# Side-chain replacements in a minibinder against a response regulatory domain

The target is a response regulatory domain-containing protein from the FCB group.

Target sequence: MAKLLVVDDNQSICQLIHGFFSDLKGHTVYTTNVPTEAPDLVREHNPDLALLDIVMPDIHGIDLLKQLREIKRELKAITITAVDDEDIAREAMERRAVEYVTKPLHLNYLDTQVTFQLMS

Starting binder sequence: MKEKLKELLEEFVENASDDEEEVKEFLEENGLDPEDEDLIKLLKFIGSVFSKNKKEFSEEEIDSLLEQFAEMLEEFMQ

Predicted structure:
């Protein structure tokens, strides 16, 4: 059991991920549709891992991750990206040692990646 | 069996509900144990996803989610 932070401007994605990891997998899950709230949530809840949508209206998830790691340097993260952006995301993620998953979400695969990150 | 479970879930989400009594009734009507806590949790989760958010998912996303949920349901029934 871990503490997860989900940042995605799509409320349906947040609710899907929240329900899956909280209700079925037993994690504590914090969500926000407002990326600018994420730093405060990191300060308040000290999450073990962040799930960050990479493309949001006002900020990219990579830039947000940089902000969050100023608060918690060892914050683990998985970014969520559309298939259209996968090549750009992969190159950026490899430079920052951040894993990614693509939409449409495959929940068991996402769980495997979350588990792997929490163990490392 | 997965295809039949997916068809079952398609029926469930037509009038999706996260209400426990409605979930138990649906399980019983379809020959599943209405007191199986794992089945209840799964269907309540599915009902919550689709009662609140069905309009926000594309048809392709809905189909993918139902297939994934059918796999989870099949695992609980074994």
């Amino acid at each position: 059991m871990a503490k997860l932070l989900v940042v995605d401007d799509n409320q349906s994605i947040c609710q899907l991920i929240h329900g899956f990891f909280s209700d079925l997998k037993g994690h504590t899950v914090y969500t926000t549709n407002v990326p600018t709230e994420a730093p405060d949530l990191v300060r308040e809840h000290n999450p073990d891992l962040a799930l960050l949508d990479i493309v949001m209206p006002d900020i990219h998830g990579i830039d947000l991750l940089k902000q969050l790691r100023e608060i918690k340097r060892e914050l683990k993260a998985i970014t969520i990206t559309a298939v259209d952006d996968e090549d750009i995301a992969r190159e950026a993620m490899e430079r920052r040692a951040v894993e990614y998953v693509t939409k449409p979400l495959h929940l068991n695969y996402l769980d495997t990646q979350v588990t792997f990150q929490l163990m490392s | 069996m997965k295809e039949k479970l997916k068809e079952l879930l398609e029926e469930f989400v037509e009038n999706a509900s996260d209400d426990e009594e409605e979930v138990k009734e649906f399980l019983e009507e379809n020959g599943l144990d209405p007191e199986d806590e794992d089945l209840i949790k799964l269907l309540k989760f599915i009902g919550s996803v689709f009662s609140k958010n069905k309009k926000e998912f594309s048809e392709e996303e809905i189909d993918s989610l139902l297939e994934q949920f059918a796999e989870m349901l099949e695992e609980f029934m074994q």

All structures and binding effects described here are computed, and only experiments could confirm them.

## The surface around target L16 and L107

Step 1 introduces F69→V + M72→L in helix 4 of the binder. F69 rests against target L107, and M72 against target F20 and L107. The variant is predicted to associate far less readily than the starting design, which remains the incumbent, the best design so far. No reliable bound arrangement emerges. Both new residues are hydrophobic but shorter and branched, so reach and shape may matter here as much as nonpolar character. Their separate effects are unknown.

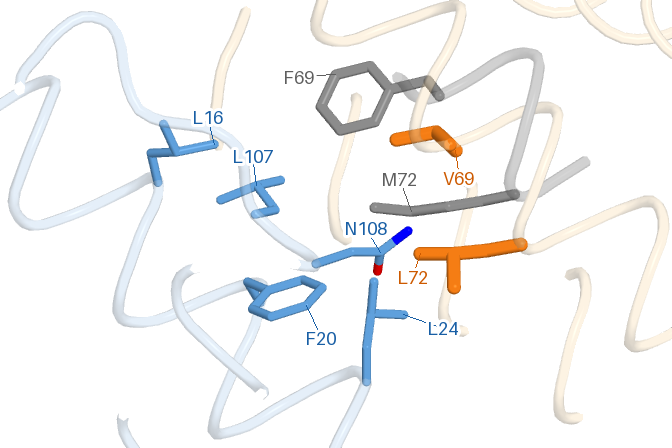
F69→V + M72→L near target F20 and L107, with old side chains in gray, new ones in orange and target residues in blue. Here and below, any dashes link polar atoms that lie close in one sampled model; only those that persist from model to model count as bonds in the text.

Step 2 tests V49→Y + L65→M. These binder residues, in helices 3 and 4 respectively, both lie against target L16. Once the pair is introduced, the design becomes a much weaker binder in the prediction, and the incumbent stands. The model cannot place the variant with confidence. A tyrosine ring may overcrowd a space suited to valine, although the more flexible methionine could also contribute.

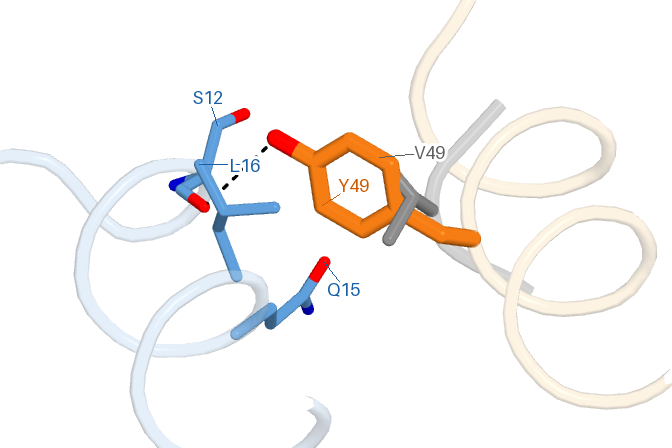
V49→Y with target S12, Q15 and L16.

## The edges near target D23 and H106

Step 3 combines K41→R + S64→Y. Binder K41, in helix 3, only grazes target D23 and L24, while S64, in helix 4, makes marginal contact with target H106. The sequence containing both replacements is predicted to bind more tightly and becomes the incumbent. R41 lies against D23 and forms a hydrogen bond to its backbone, and Y64 reaches target P104. Arginine offers a broad hydrogen-bonding group, and aromatic rings pack well on proline, so either could account for the gain.

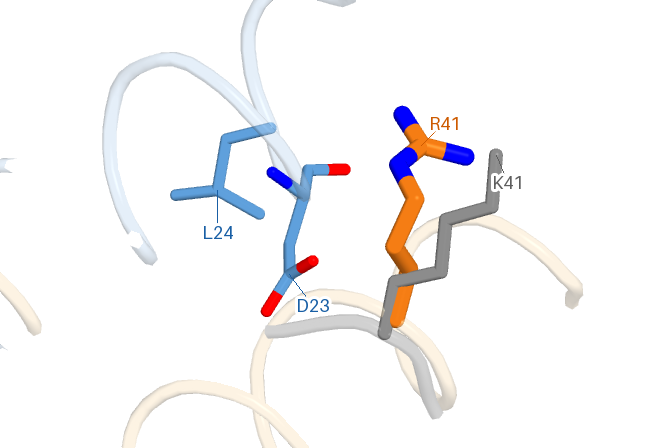
K41→R beside target D23 and L24.

Step 4 makes R41→Y + E56→Y, both in helix 3. Binder R41 holds the contact and backbone hydrogen bond with target D23, whereas E56 just brushes target S12. The pair appears strongly detrimental to predicted binding and is not kept. No dependable pose is found. Tyrosine at 41 gives up a flexible, positive side chain next to an acidic target residue, which is a plausible cost, but the added bulk at 56 may also be responsible.

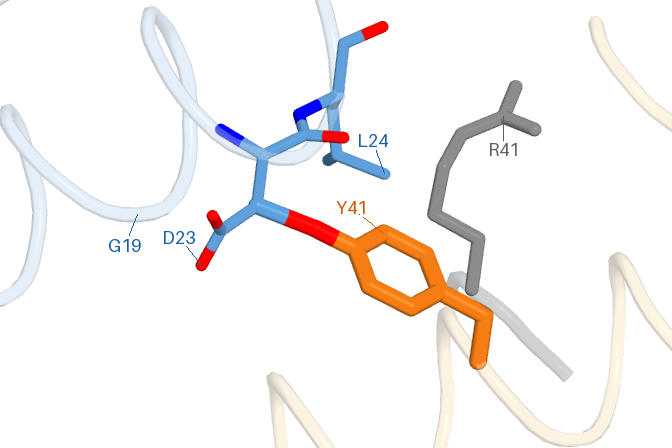
R41→Y with target G19, D23 and L24.

Step 5 pairs R41→W + Q68→M. Binder R41 again starts against target D23, and Q68, in helix 4, forms hydrogen bonds to the backbone of target L105 and L107. The variant is expected to associate much less readily than the incumbent and is discarded. Its position on the target is uncertain. Methionine resembles glutamine in size but lacks the amide that pairs with the backbone of this loop. That loss could explain the result, as could the large ring at 41.

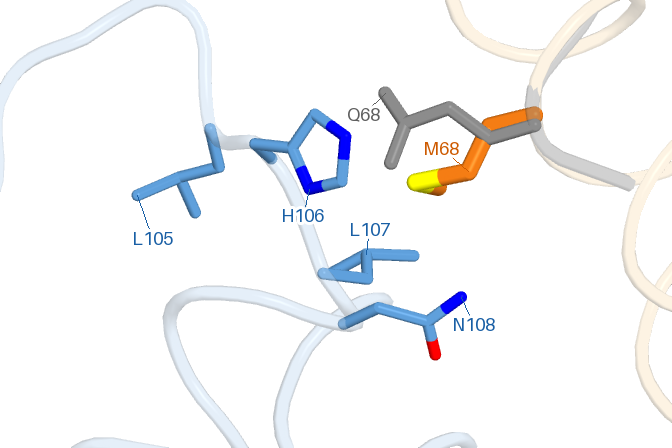
Q68→M, superposed on the incumbent's pose, with target L105, H106, L107 and N108.

## The binder loop beside target S12

Step 6 introduces V49→A + F57→R. Binder V49 contacts target L16, and F57, in the loop after helix 3, lies against target S12. With these replacements the design becomes a far weaker binder by computation, so the incumbent is unchanged. The variant has no well-defined bound pose. Alanine probably leaves less surface against L16, while arginine puts a charge where a nonpolar ring had been.

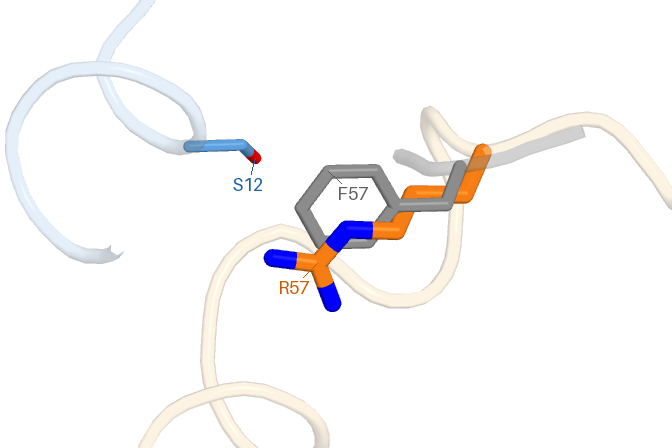
F57→R, superposed on the incumbent's pose, beside target S12.

Step 7 tests F57→Q alone, again exchanging the binder ring that rests on target S12. This sequence is predicted to bind far more loosely and is set aside. No confident placement is obtained, and here the loss can be assigned to a single position. Although serine is polar, a polar partner is evidently not enough. The phenylalanine may supply a flat packing surface or steady the binder's own loop, and its removal could have been sufficient to cause the previous result.

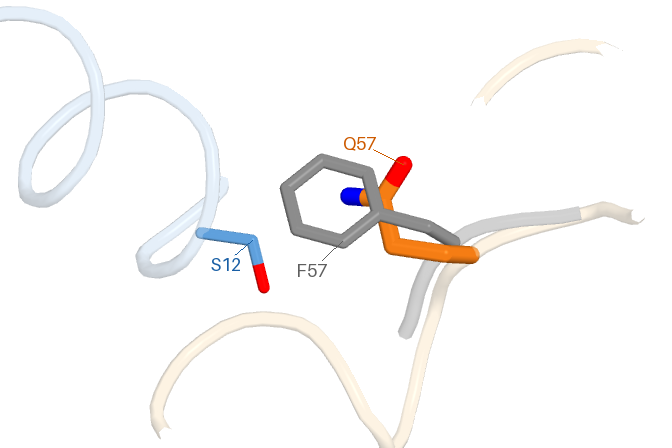
F57→Q, superposed on the incumbent's pose, next to target S12.

## Helices 3 and 4 along the target face

Step 8 makes L27→M + F45→Y. Binder L27, in helix 2, has no persistent contact with the target, while F45, in helix 3, covers target G19, F20 and L24. The pair appears beneficial to predicted binding and is carried forward in the new incumbent. Y45 keeps the ring's contacts and adds a hydrogen bond to the backbone of target L16. Binder Y64 and Q68 also settle against target H106, while M27 stays out of the interface. Adding a hydroxyl without sacrificing the ring is the likelier source of the gain, though an indirect effect of M27 cannot be excluded.

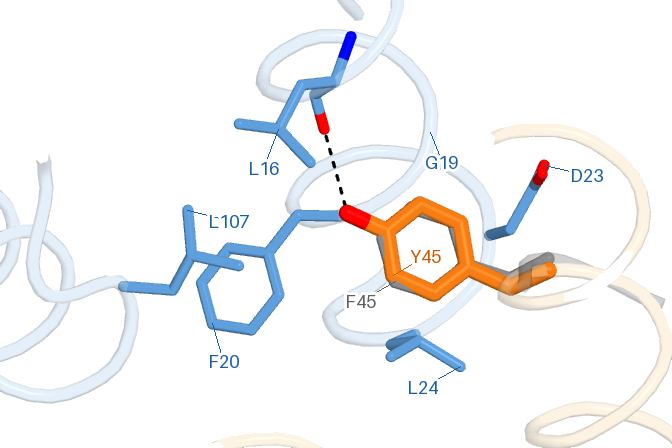
F45→Y among target L16, G19, F20, D23, L24 and L107.

Step 9 combines L39→I + N53→S in helix 3. Binder L39 makes no lasting target contact, whereas N53 lies against target S12 and forms hydrogen bonds to both S12 and Q15. The variant is predicted to associate about as readily as the incumbent, which is retained. S53 keeps the bond to Q15 but loses the interactions with S12, and I39 remains clear of the target. A smaller polar residue therefore seems adequate at 53.

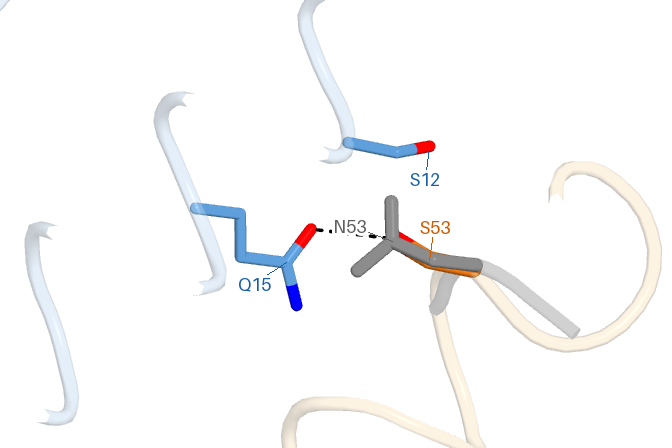
N53→S with target S12 and Q15.

Step 10 introduces Y64→Q + Q68→L in helix 4. Binder Y64 rests on target P104 and H106, and Q68 touches H106 while bonding to the backbone of L105 and L107. Once both are replaced, the modelled design becomes a much weaker binder and is rejected. No credible complex results. The pair removes both the ring and the well-placed amide that engage this target loop. As in step 5, a nonpolar residue at 68 accompanies a large loss, but neither step isolates it.

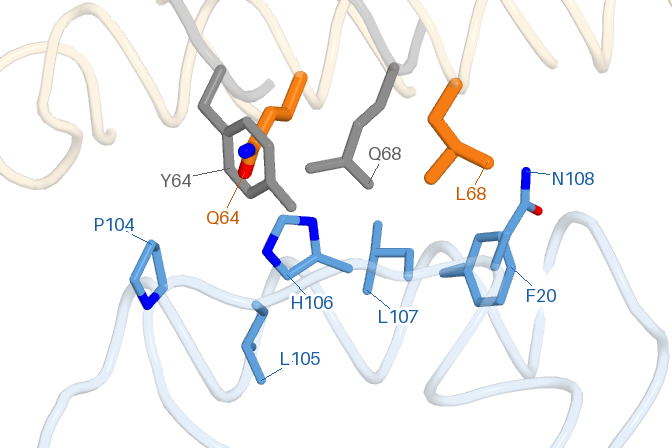
Y64→Q + Q68→L with target F20 and the stretch from P104 to N108.

Step 11 tests Y45→F + F57→Y. Binder Y45 covers target G19, F20 and L24 and bonds to the L16 backbone, while F57 contacts target S12. The resulting sequence is expected to bind more loosely, leaving the incumbent in place. F45 preserves the packing without the hydrogen bond, and Y57 only skims S12 and L16. Binder N53 also loses its bond to S12, and Y64 its contact with target H106. This fits a useful hydroxyl at 45, a poorly accommodated one at 57, or both.

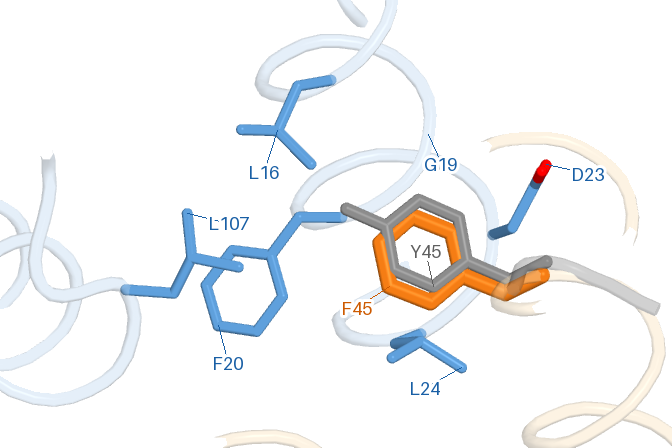
Y45→F among target L16, G19, F20, D23, L24 and L107.

Step 12 makes the single replacement F76→L near the end of helix 4, where the binder's phenylalanine has no steady contact with the target. It appears beneficial to predicted binding, and the variant becomes the incumbent. L76 does not engage the target either, so the contacts offer no explanation. An effect on the binder's internal packing is possible.

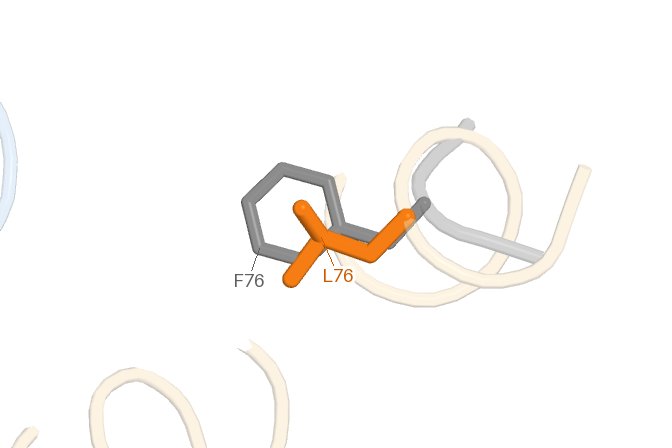
F76→L, with no target residue close enough to be drawn.

## The polar margin and neighboring hydrophobic contacts

Step 13 pairs E56→N + E75→D. Binder E56 lies against target S12, and E75, in helix 4, has no regular target contact. The variant is computed to associate about as readily as the incumbent and is not adopted. N56 forms a hydrogen bond to S12, D75 makes no stable contact, and binder Y64 loses its contact with target H106. The gain and loss may offset each other, or an exposed hydrogen bond may simply be worth little when water can serve the same role.

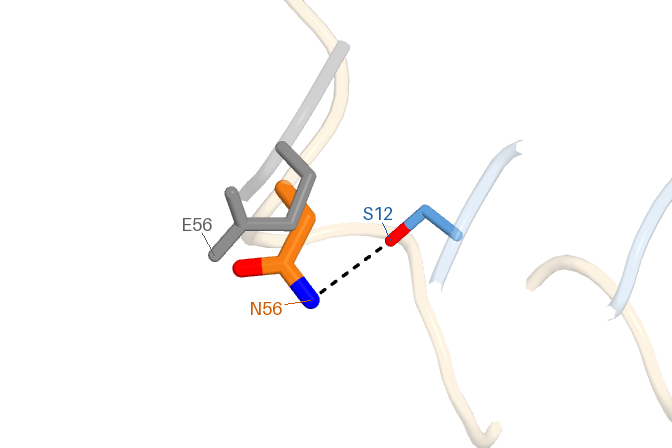
E56→N beside target S12.

Step 14 introduces N53→S + E75→D. Binder N53 bonds to target S12 and Q15 and packs against S12, while E75 sits outside the interface. With this pair the design is predicted to be neither an appreciably tighter nor a weaker binder, and the incumbent stays. S53 now touches S12 as well as bonding to Q15, and D75 remains uninvolved. As in step 9, the hydrogen bond from position 53 to S12 seems dispensable.

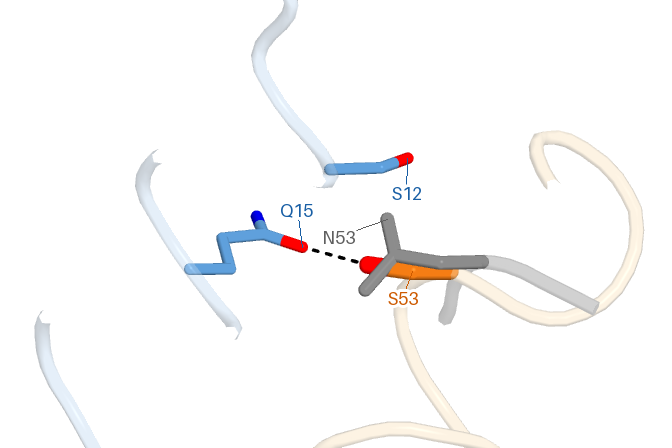
N53→S next to target S12 and Q15.

Step 15 tests R41→Y + Y45→R. In the incumbent, binder R41 rests against target D23 and L24, and Y45 spans G19, F20 and L24 while bonding to the L16 backbone. The sequence containing this exchange is predicted to bind far more loosely and is dropped. The model settles on no trustworthy pose. Arginine at 45 would bring a charge onto a largely nonpolar patch and remove the ring that covers it. An aromatic residue at 41 again accompanies a large loss, though always with a second replacement.

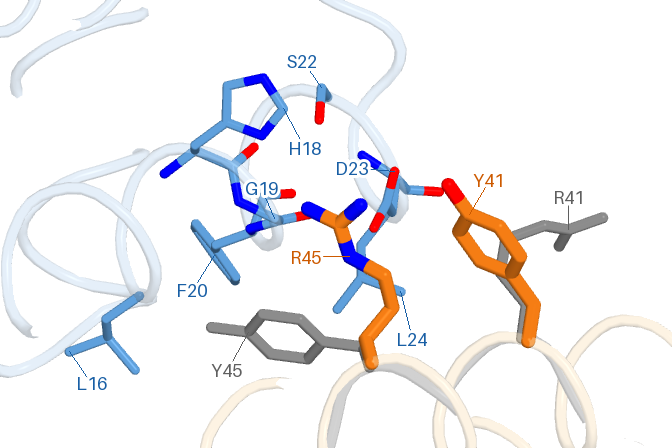
R41→Y + Y45→R, superposed on the incumbent's pose, with target L16, G19, F20, D23 and L24.

Step 16 combines N53→S + E56→N. Both binder residues contact target S12, and N53 forms hydrogen bonds to S12 and Q15. The pair appears largely inconsequential for predicted binding, so the incumbent is kept. S53 touches S12 and bonds to Q15, while N56 takes over hydrogen bonding to S12. This margin seems to accept several arrangements of small polar groups without rewarding any in particular.

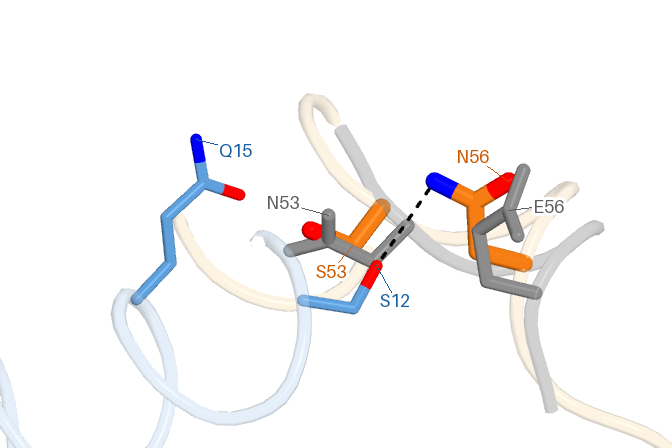
N53→S + E56→N with target S12 and Q15.

Step 17 makes E56→R + F57→I, replacing adjacent binder residues that both rest on target S12. The variant is predicted to associate far less readily than the incumbent and goes no further. Its bound arrangement is unresolved. Isoleucine is nonpolar but lacks a flat ring, so the result suggests that hydrophobicity alone may not suffice at 57. The charge reversal at 56 is an alternative or additional cause.

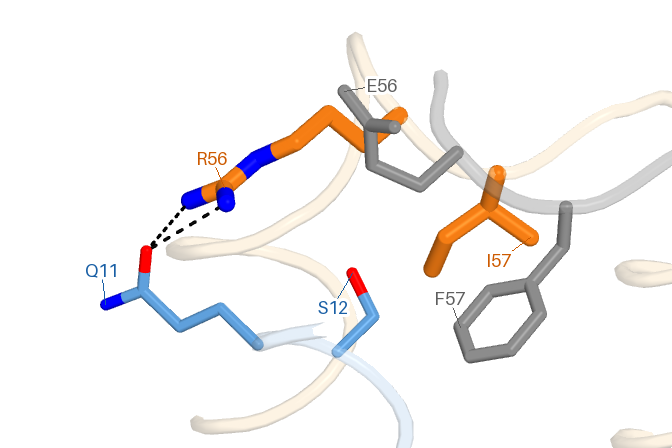
E56→R + F57→I near target Q11 and S12.

Step 18 introduces N53→M + M72→Q. Binder N53 bonds to target S12 and Q15, and M72 packs against target F20 and L107. Once these are replaced, the design becomes a much weaker binder in the model, and the incumbent holds. M53 touches Q15 without hydrogen bonding. Q72 leaves F20 and L107 to contact and bond to target N108, and binder E56 gains a bond to S12. The new polar interactions probably cannot repay the lost hydrophobic packing at 72, the lost bonds at 53, or both.

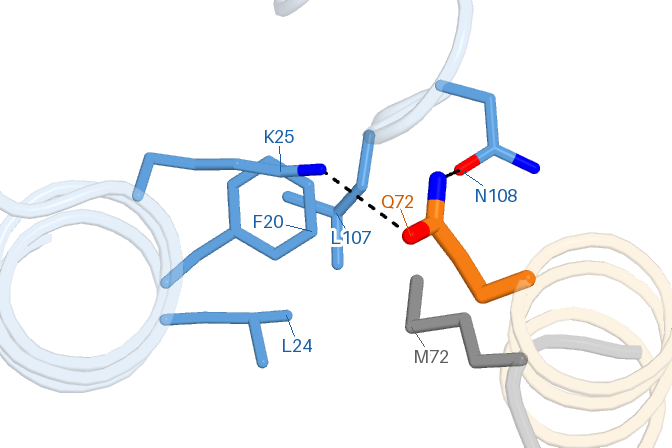
M72→Q with target F20, L24, K25, L107 and N108.

## The complete interface

The best design is the incumbent from step 12, which carries L27→M + K41→R + F45→Y + S64→Y + F76→L. It is predicted to bind far better than the starting design, with a confidently modelled interface.

Final binder sequence: MKEKLKELLEEFVENASDDEEEVKEFMEENGLDPEDEDLIRLLKYIGSVFSKNKKEFSEEEIDYLLEQFAEMLEELMQ

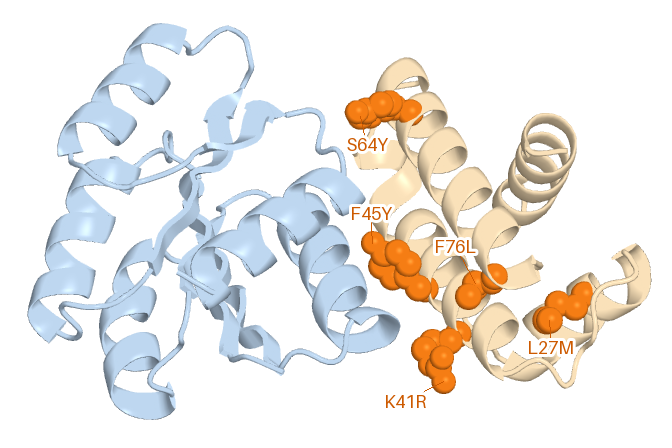
The final complex, with the target in pale blue, the binder in pale orange and side chains that differ from the start as orange spheres.

The predictions favor a hydrophobic center that covers target L16, G19, F20, L24 and L107. On the binder, this means an aromatic ring at 45, preferably tyrosine for its bond to the L16 backbone, with V49 and L65 against L16, F69 against L107, and M72 against F20 and L107. Around that center they favor arginine at 41 beside target D23, tyrosine at 64 on P104 and H106, glutamine at 68 for the backbone of L105 and L107, and phenylalanine at 57 beside S12. Positions 53 and 56 have more freedom, accepting asparagine or serine and glutamate or asparagine, respectively. Leucine is preferred to phenylalanine at 76, outside the interface.

The predictions argue most directly against giving up F57 for a polar residue such as glutamine. On the less certain evidence of paired replacements, they also disfavor aromatic residues at 41, a charge at 45, large size changes at 49, nonpolar residues at 68, and shorter or polar substitutes at 69 and 72. Added hydrogen bonds look most useful where the existing hydrophobic packing is preserved.